# Reshaping a minibinder's interface with a bacterial NadR/Ttd14 AAA domain-containing protein

Target sequence: MNHLFVLTGGPGGGKTALLDALAERGYRVVPESARSIIKERLAAELSPRPDPVAFAQDILKSDIEKYRSVAVGEQATFFDRGVLDALYMLNAESALSRADIANYVQMILYNPVVFLLPPWEDIYAIDSERDQTFEESLEVFEGMKSWYSQWGYKTLEVPRDTVEERATFILQRLENL

Starting minibinder, 67 residues: GEEELLFRYREVLRRLFKRGITEPKDVIDALKEELKEVEKDPSPEAQAFAKFLKRIIEQQEADARSQ

In silico complex, binder last:
């Protein structure tokens, strides 16, 4: 059984707190790439947000490198977003052909079950960067759900609950997969 | 179980992608052709996969319409 799991969705779903709880339980967590890329650009005195295509390309490169660094072995690993998230961004910009996307999808093999975190209005209001509305977050969530399904993954929504109950939900599903 | 059905479905997709069938409409059409072949096999395993494929096709059609 593949032990590489993706957590994804739109912003505002409580993903950071949940991933922290999984890490505290001893699981490997691979952080998302966007914040590191923004930090590197600011250190180089560049615009913090490059054009959407360049940004998604940087994320894709970083996420493939991270995947490769942990791909072998049996250690359960939770990714804060997956390579397909970057492919979604590039597809929205018409920056990759469907054939290229299919090639990436065939090379990058996560567990076929992907955990989706729908945005919560209360969490979104607290944690958001203010560059998206809650409604836009729902659209990203639904788009990501459809995207992963289109490329052969089963999506499983993590219920709204305490962080500890959400972590338990995920770990119980791992035992059943 | 579901793990076996999902694995078999992903193998169908892999074959389609290698043939260059990647657009959602073309994938849906190819899945419908796969379903016709799977339905010819009366075994419980094939019939379970046929039901699984029907649900996938319905979902993919619904997603395509909302785009």
């Amino acid at each position: 059984m593949n032990h590489l799991f993706v957590l994804t969705g739109g912003p505002g779903g409580g993903k950071t707190a949940l991933l922290d709880a999984l890490a505290e339980r001893g699981y490997r967590v691979v952080p998302e790439s966007a914040r590191s890329i923004i930090k590197e650009r600011l250190a180089a005195e560049l615009s913090p947000r490059p054009d959407p295509v360049a940004f998604a390309q940087d994320i894709l490169k970083s996420d493939i490198e991270k995947y490769r660094s942990v791909a072998v072995g049996e250690q359960a690993t939770f990714f804060d977003r997956g390579v397909l998230d970057a492919l979604y961004m590039l597809n929205a910009e018409s920056a990759l052909s469907r054939a290229d996307i299919a090639n990436y999808v065939q090379m990058i093999l996560y567990n076929p079950v992907v955990f989706l975190l729908p945005p919560w209005e209360d969490i979104y209001a607290i944690d958001s960067e203010r560059d998206q509305t809650f409604e836009e977050s729902l659209e990203v969530f639904e788009g990501m759900k459809s995207w992963y399904s289109q490329w052969g993954y089963k999506t499983l929504e993590v219920p709204r609950d305490t962080v500890e109950e959400r972590a338990t939900f995920i770990l119980q599903r791992l035992e059943n997969l | 179980g579901e793990e076996e059905l999902l694995f078999r479905y992903r193998e169908v997709l892999r074959r389609l992608f290698k043939r260059g069938i990647t657009e959602p409409k073309d994938v849906i059409d190819a899945l419908k052709e796969e379903l016709k072949e799977v339905e010819k096999d009366p075994s419980p395993e094939a019939q379970a996969f046929a039901k699984f494929l029907k649900r996938i096709i319905e979902q993919q059609e619904a997603d395509a319409r909302s785009q």

The site on this NadR/Ttd14 protein comprised two helices, one bearing Arg98, Ala102 and Gln106 and the other Ser146 to Trp151, plus neighboring loops and strands. Binder helix 1 lay across target Pro112 and Gly152 to Lys154, the following loop met target Arg98, and binder helix 3 reached target Ser146 and Ser149.

All structures and outcomes here were computed, not measured in an assay. Each candidate carried one substitution and was compared with the template, the best design up to that point.

## The binder's loop and first helix

Thr22Glu changed a loop threonine that lay against target Arg98 and hydrogen-bonded to it through the backbone. The candidate scored level with the template and was not kept. Glu22 still touched Arg98, but the hydrogen bond disappeared and the binder shifted, trading contacts along helix 1. Those gains and losses may have offset each other.

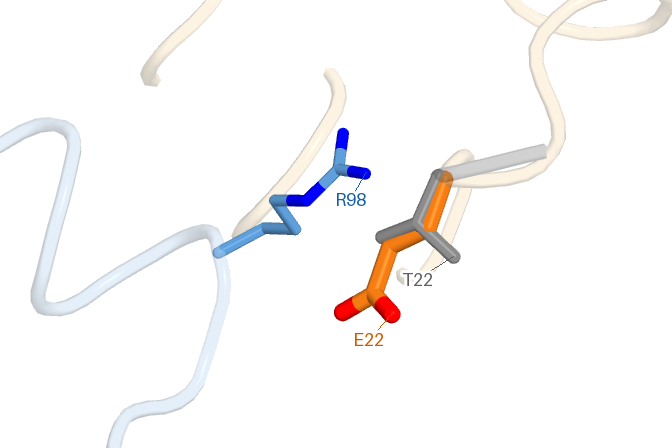
Thr22Glu beside target Arg98, with the old binder laid onto the new pose, the old side chain gray, the new one orange and the target residue blue. In every panel, a dashed line is a polar contact in that particular model; the text goes by what most predictions agree on, which may be fewer bonds.

In helix 1, Tyr9Thr removed a ring that rested on target Gly152. It scored below the template. Thr9 made no lasting contact, and binder Arg10 moved its hydrogen bond from the backbone of Gly152 to that of target Tyr110. Glycine leaves the main chain exposed, and threonine was probably too short to cover it.

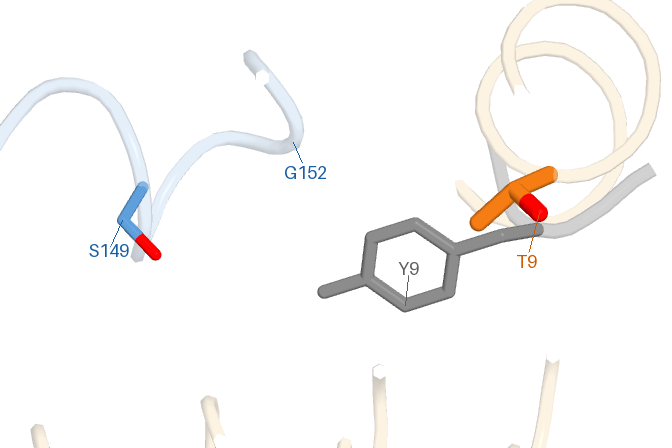
Tyr9Thr with target Ser149 and Gly152.

Tyr9Leu replaced the same ring over Gly152 with an aliphatic side chain. This also scored below the template. Leu9 only grazed Gly152, and Arg10 again turned toward Tyr110, suggesting that hydrophobicity alone could not replace tyrosine's reach and flat face.

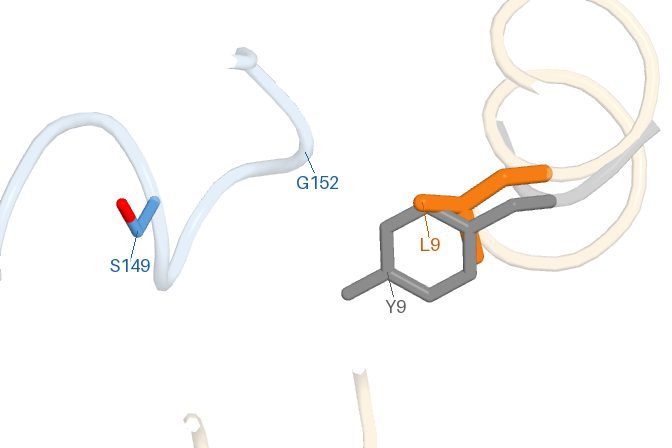
Tyr9Leu with target Ser149 and Gly152.

Near the binder's N-terminus, Glu2Val replaced a glutamate that formed a salt bridge with target Lys154. The result fell below the template. Val2 had no stable partner, and removing a negative charge near the lysine was the likely cost.

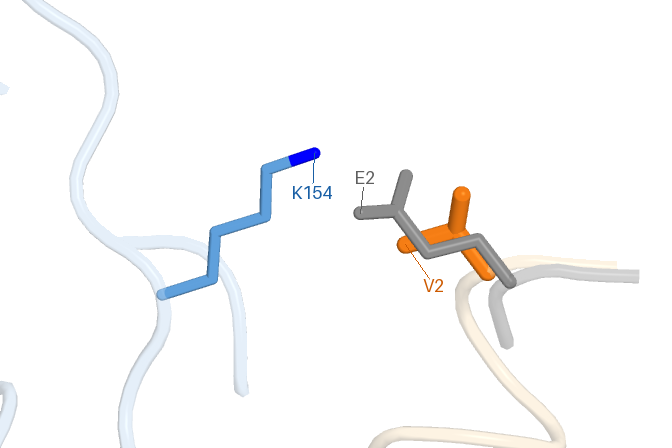
Glu2Val with target Lys154.

Glu23Gly removed a loop side chain that leaned on target Arg98. The candidate scored below the template. Gly23 scarcely reached the arginine; lost surface, lost charge and a more flexible loop could each have contributed.

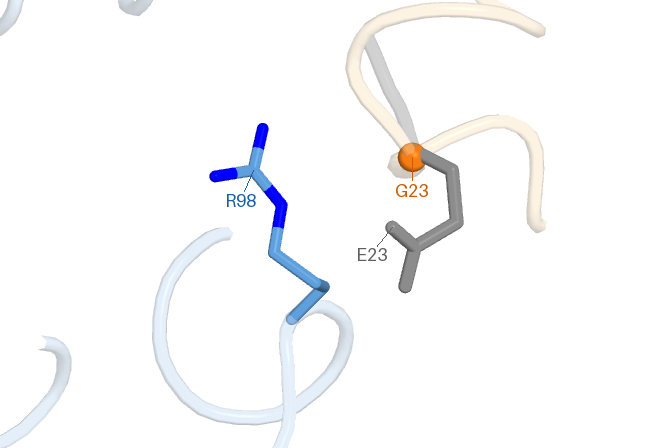
Glu23Gly with target Arg98.

Thr22Trp put an indole ring in place of the threonine beside Arg98. It scored far below the template. Trp22 kept the backbone hydrogen bond and added contacts with target Ala99 and Ala102, yet binder Arg10 lost its hydrogen bond to Gly152. Accommodating the ring may have strained polar interactions elsewhere.

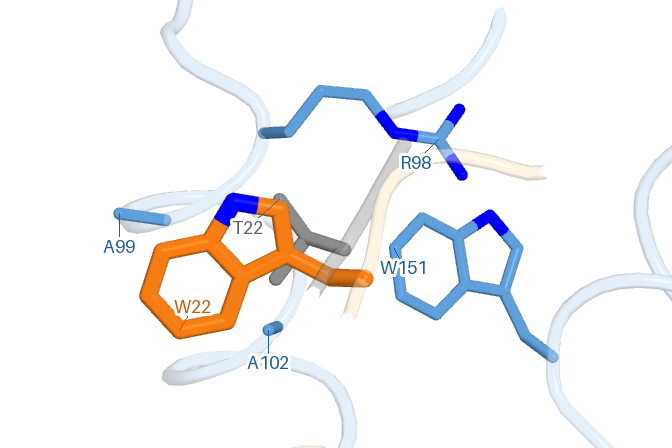
Thr22Trp with target Arg98, Ala99, Ala102 and Trp151.

Lys18Arg exchanged a helix 1 lysine that only brushed target Gln106. This scored about the same as the template, which stayed in place. Arg18 remained just as peripheral and kept the positive charge, plausibly explaining the tie, although binder Arg10 no longer lay against Gly152.

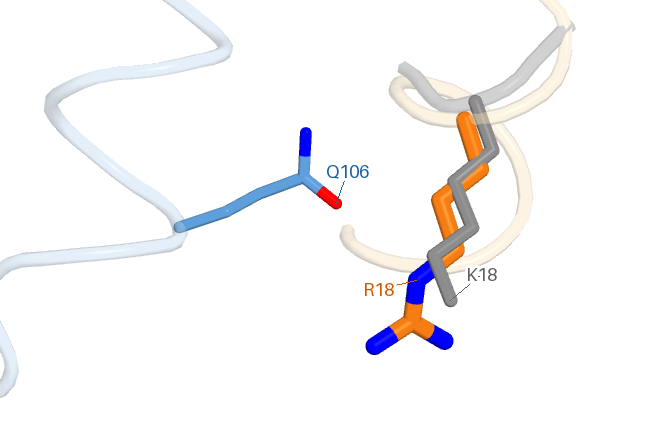
Lys18Arg with target Gln106.

## The third helix near target Ser149

Gln59Arg placed a positive charge where glutamine had made glancing contact with target Ser149. It scored below the template. Arg59 touched the serine just as lightly, so the contacts did not explain the drop.

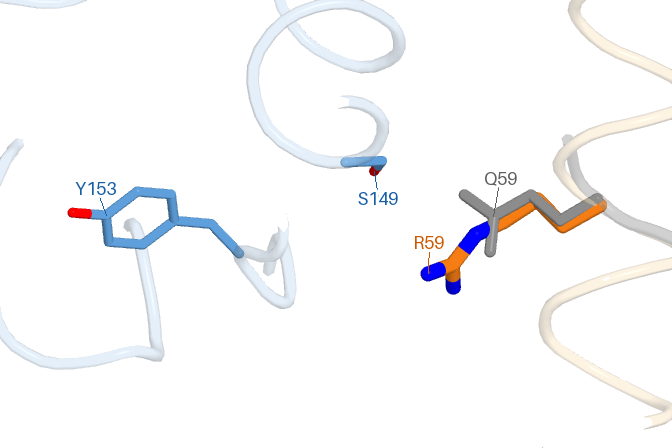
Gln59Arg with target Ser149 and Tyr153.

Gln59Glu placed a negative charge at the same position near Ser149. The candidate scored above the template and replaced it. Glu59 had no persistent target contact, but binder Glu23 now formed a salt bridge with target Arg98. The contrast with arginine suggested an indirect effect of charge, either across the interface or within the binder.

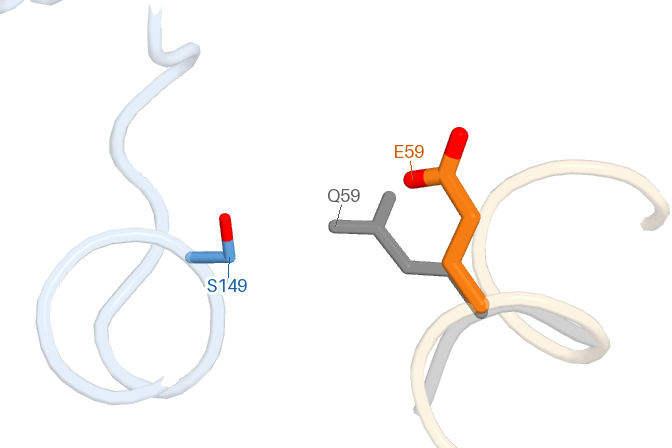
Gln59Glu with target Ser149.

## Contacts along target Gly152, Arg98 and Lys154

With Glu59 carried forward, Tyr9Thr again removed the ring covering target Gly152. This time it scored far below the template. Thr9 lost touch with the target, and both the Arg10 hydrogen bond to Gly152 and the Glu2 salt bridge to Lys154 disappeared. New contacts from binder Glu3 and Phe7 did not compensate, suggesting that tyrosine helped position the whole helix.

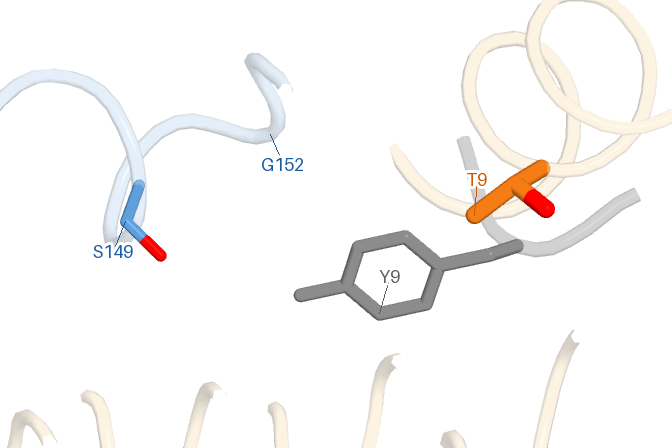
Tyr9Thr alongside target Ser149 and Gly152.

Thr22Tyr introduced a phenol ring where threonine met target Arg98. The candidate landed far below the template. Like tryptophan, Tyr22 kept the backbone hydrogen bond and reached target Ala99 and Ala102, but here the Glu23 salt bridge was lost. Both aromatics seemed to gain local contact at the expense of the wider fit.

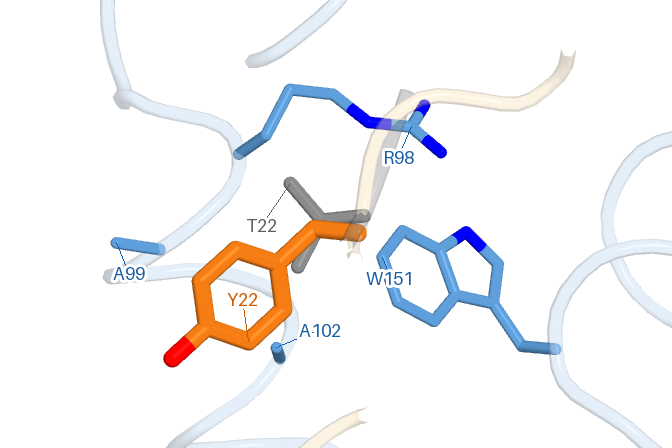
Thr22Tyr with target Arg98, Ala99, Ala102 and Trp151.

Glu2Asp shortened the acidic side chain paired with target Lys154. It scored on a par with the template and was not adopted. Asp2 held no steady contact, and the Glu23 salt bridge also vanished. Since valine had fared worse, negative charge here may have mattered more than a direct bridge, perhaps through longer-range attraction or by stabilizing the start of the helix.

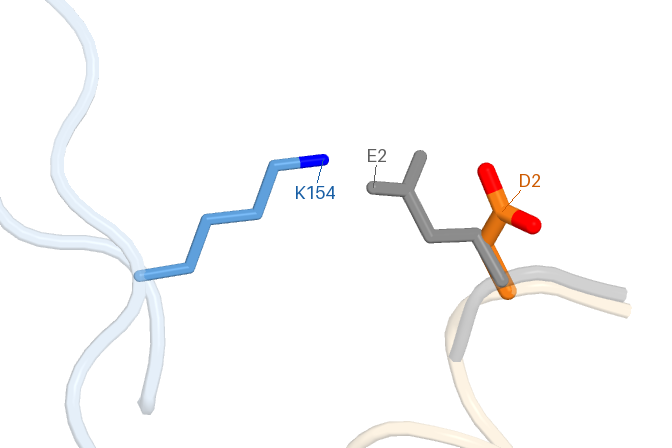
Glu2Asp with target Lys154.

Phe17Leu replaced a helix 1 ring nestled among target Ala102, Gln106 and Trp151. It scored below the template. Leu17 touched Trp151 and Arg98 but left Ala102 and Gln106, and the binder shifted, separating Glu2 and Leu6 from Lys154. Leucine probably filled this patch too poorly to hold the helix in place.

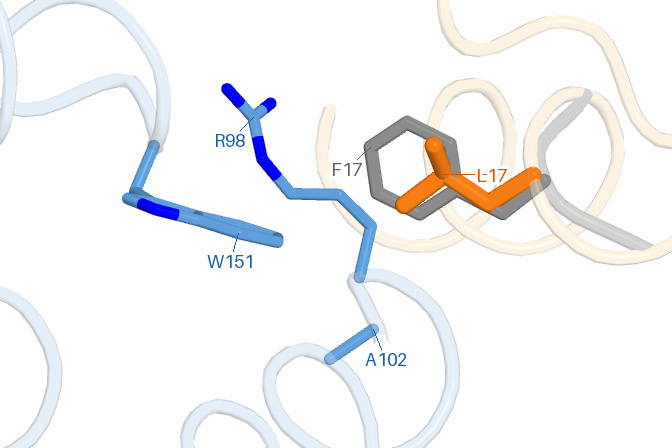
Phe17Leu with target Arg98, Ala102 and Trp151, the old binder laid onto the new pose.

## The ends of the binder's helices

At the start of helix 2, Pro24Gln replaced a proline that sat against target Arg98. Scoring above the template, this candidate became the new one. Gln24 lay against target Gln150 instead, and binder Gln60 gained a hydrogen bond to Ser149, while Glu2 sat less snugly on Lys154. The longer polar side chain may have helped seat the binder along the target helix bearing Gln150.

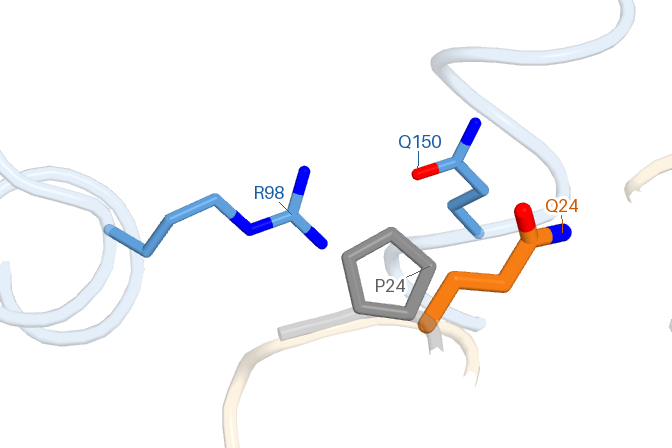
Pro24Gln with target Arg98 and Gln150.

Glu3Leu changed a glutamate that, in this template, touched target Leu177. The candidate scored below the template. Leu3 reached target Asn2, Leu109 and Pro112, and the pose shifted, taking binder Leu6 and Arg10 off Pro112. The new leucine seemingly competed for a surface its neighbors already covered.

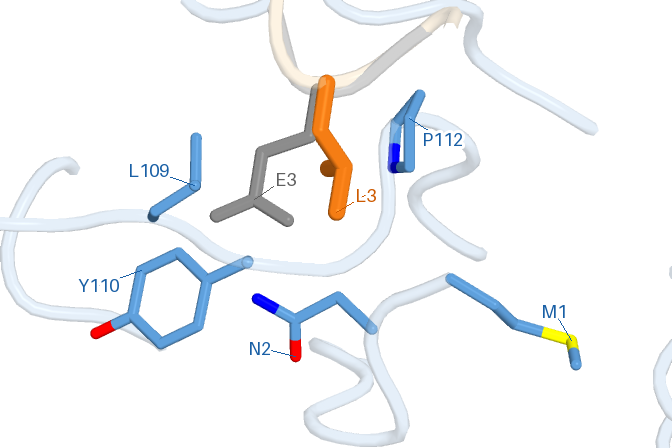
Glu3Leu with target Met1, Asn2, Leu109, Tyr110 and Pro112, the old binder laid onto the new pose.

Gln60Ser shortened the helix 3 side chain that hydrogen-bonded to target Ser149. It scored far below the template. Ser60 made no lasting contact, and binder Leu6 came away from Lys154. Serine can form hydrogen bonds, but it was probably too short to span this gap.

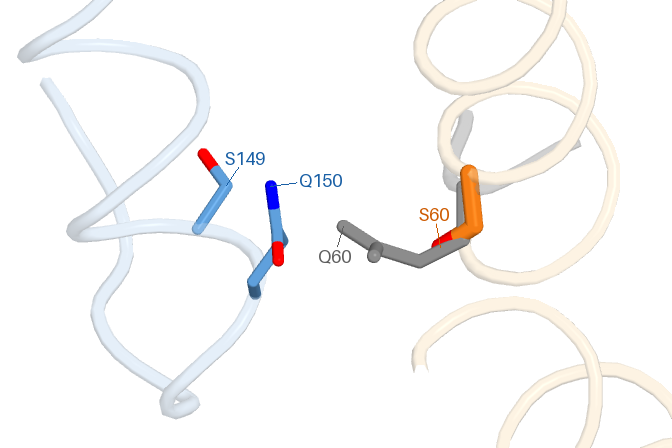
Gln60Ser with target Ser149 and Gln150.

## The whole interface

The best design carried Pro24Gln/Gln59Glu. It scored far above the starting design, and its interface was predicted with confidence.

Final sequence: GEEELLFRYREVLRRLFKRGITEQKDVIDALKEELKEVEKDPSPEAQAFAKFLKRIIEEQEADARSQ

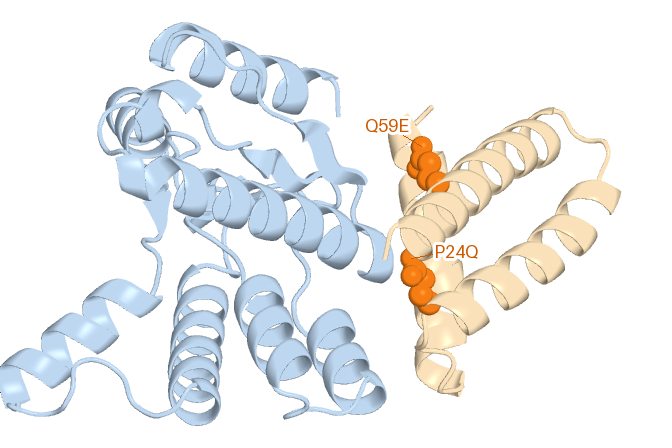
The final complex, with the target pale blue, the binder pale orange and the side chains from Pro24Gln/Gln59Glu as orange spheres.

Along binder helix 1, the predictions favored aromatic rings at Tyr9, over target Gly152, and at Phe17, against target Ala102, Gln106 and Trp151. They also favored an acidic residue at position 2, near target Lys154. Binder Leu6 and Arg10 lay on target Pro112, with Arg10 also bonding to the Gly152 backbone, though neither was varied.

Elsewhere they favored polar side chains: compact Thr22 and acidic Glu23 beside target Arg98, Gln24 against target Gln150, Gln60 long enough to reach target Ser149, and a negative charge at position 59. By these predictions, the things to avoid were smaller residues at binder positions 9, 17 and 60, bulky aromatics at 22, glycine at 23, arginine at 59, and aliphatic replacements for the glutamates at 2 and 3.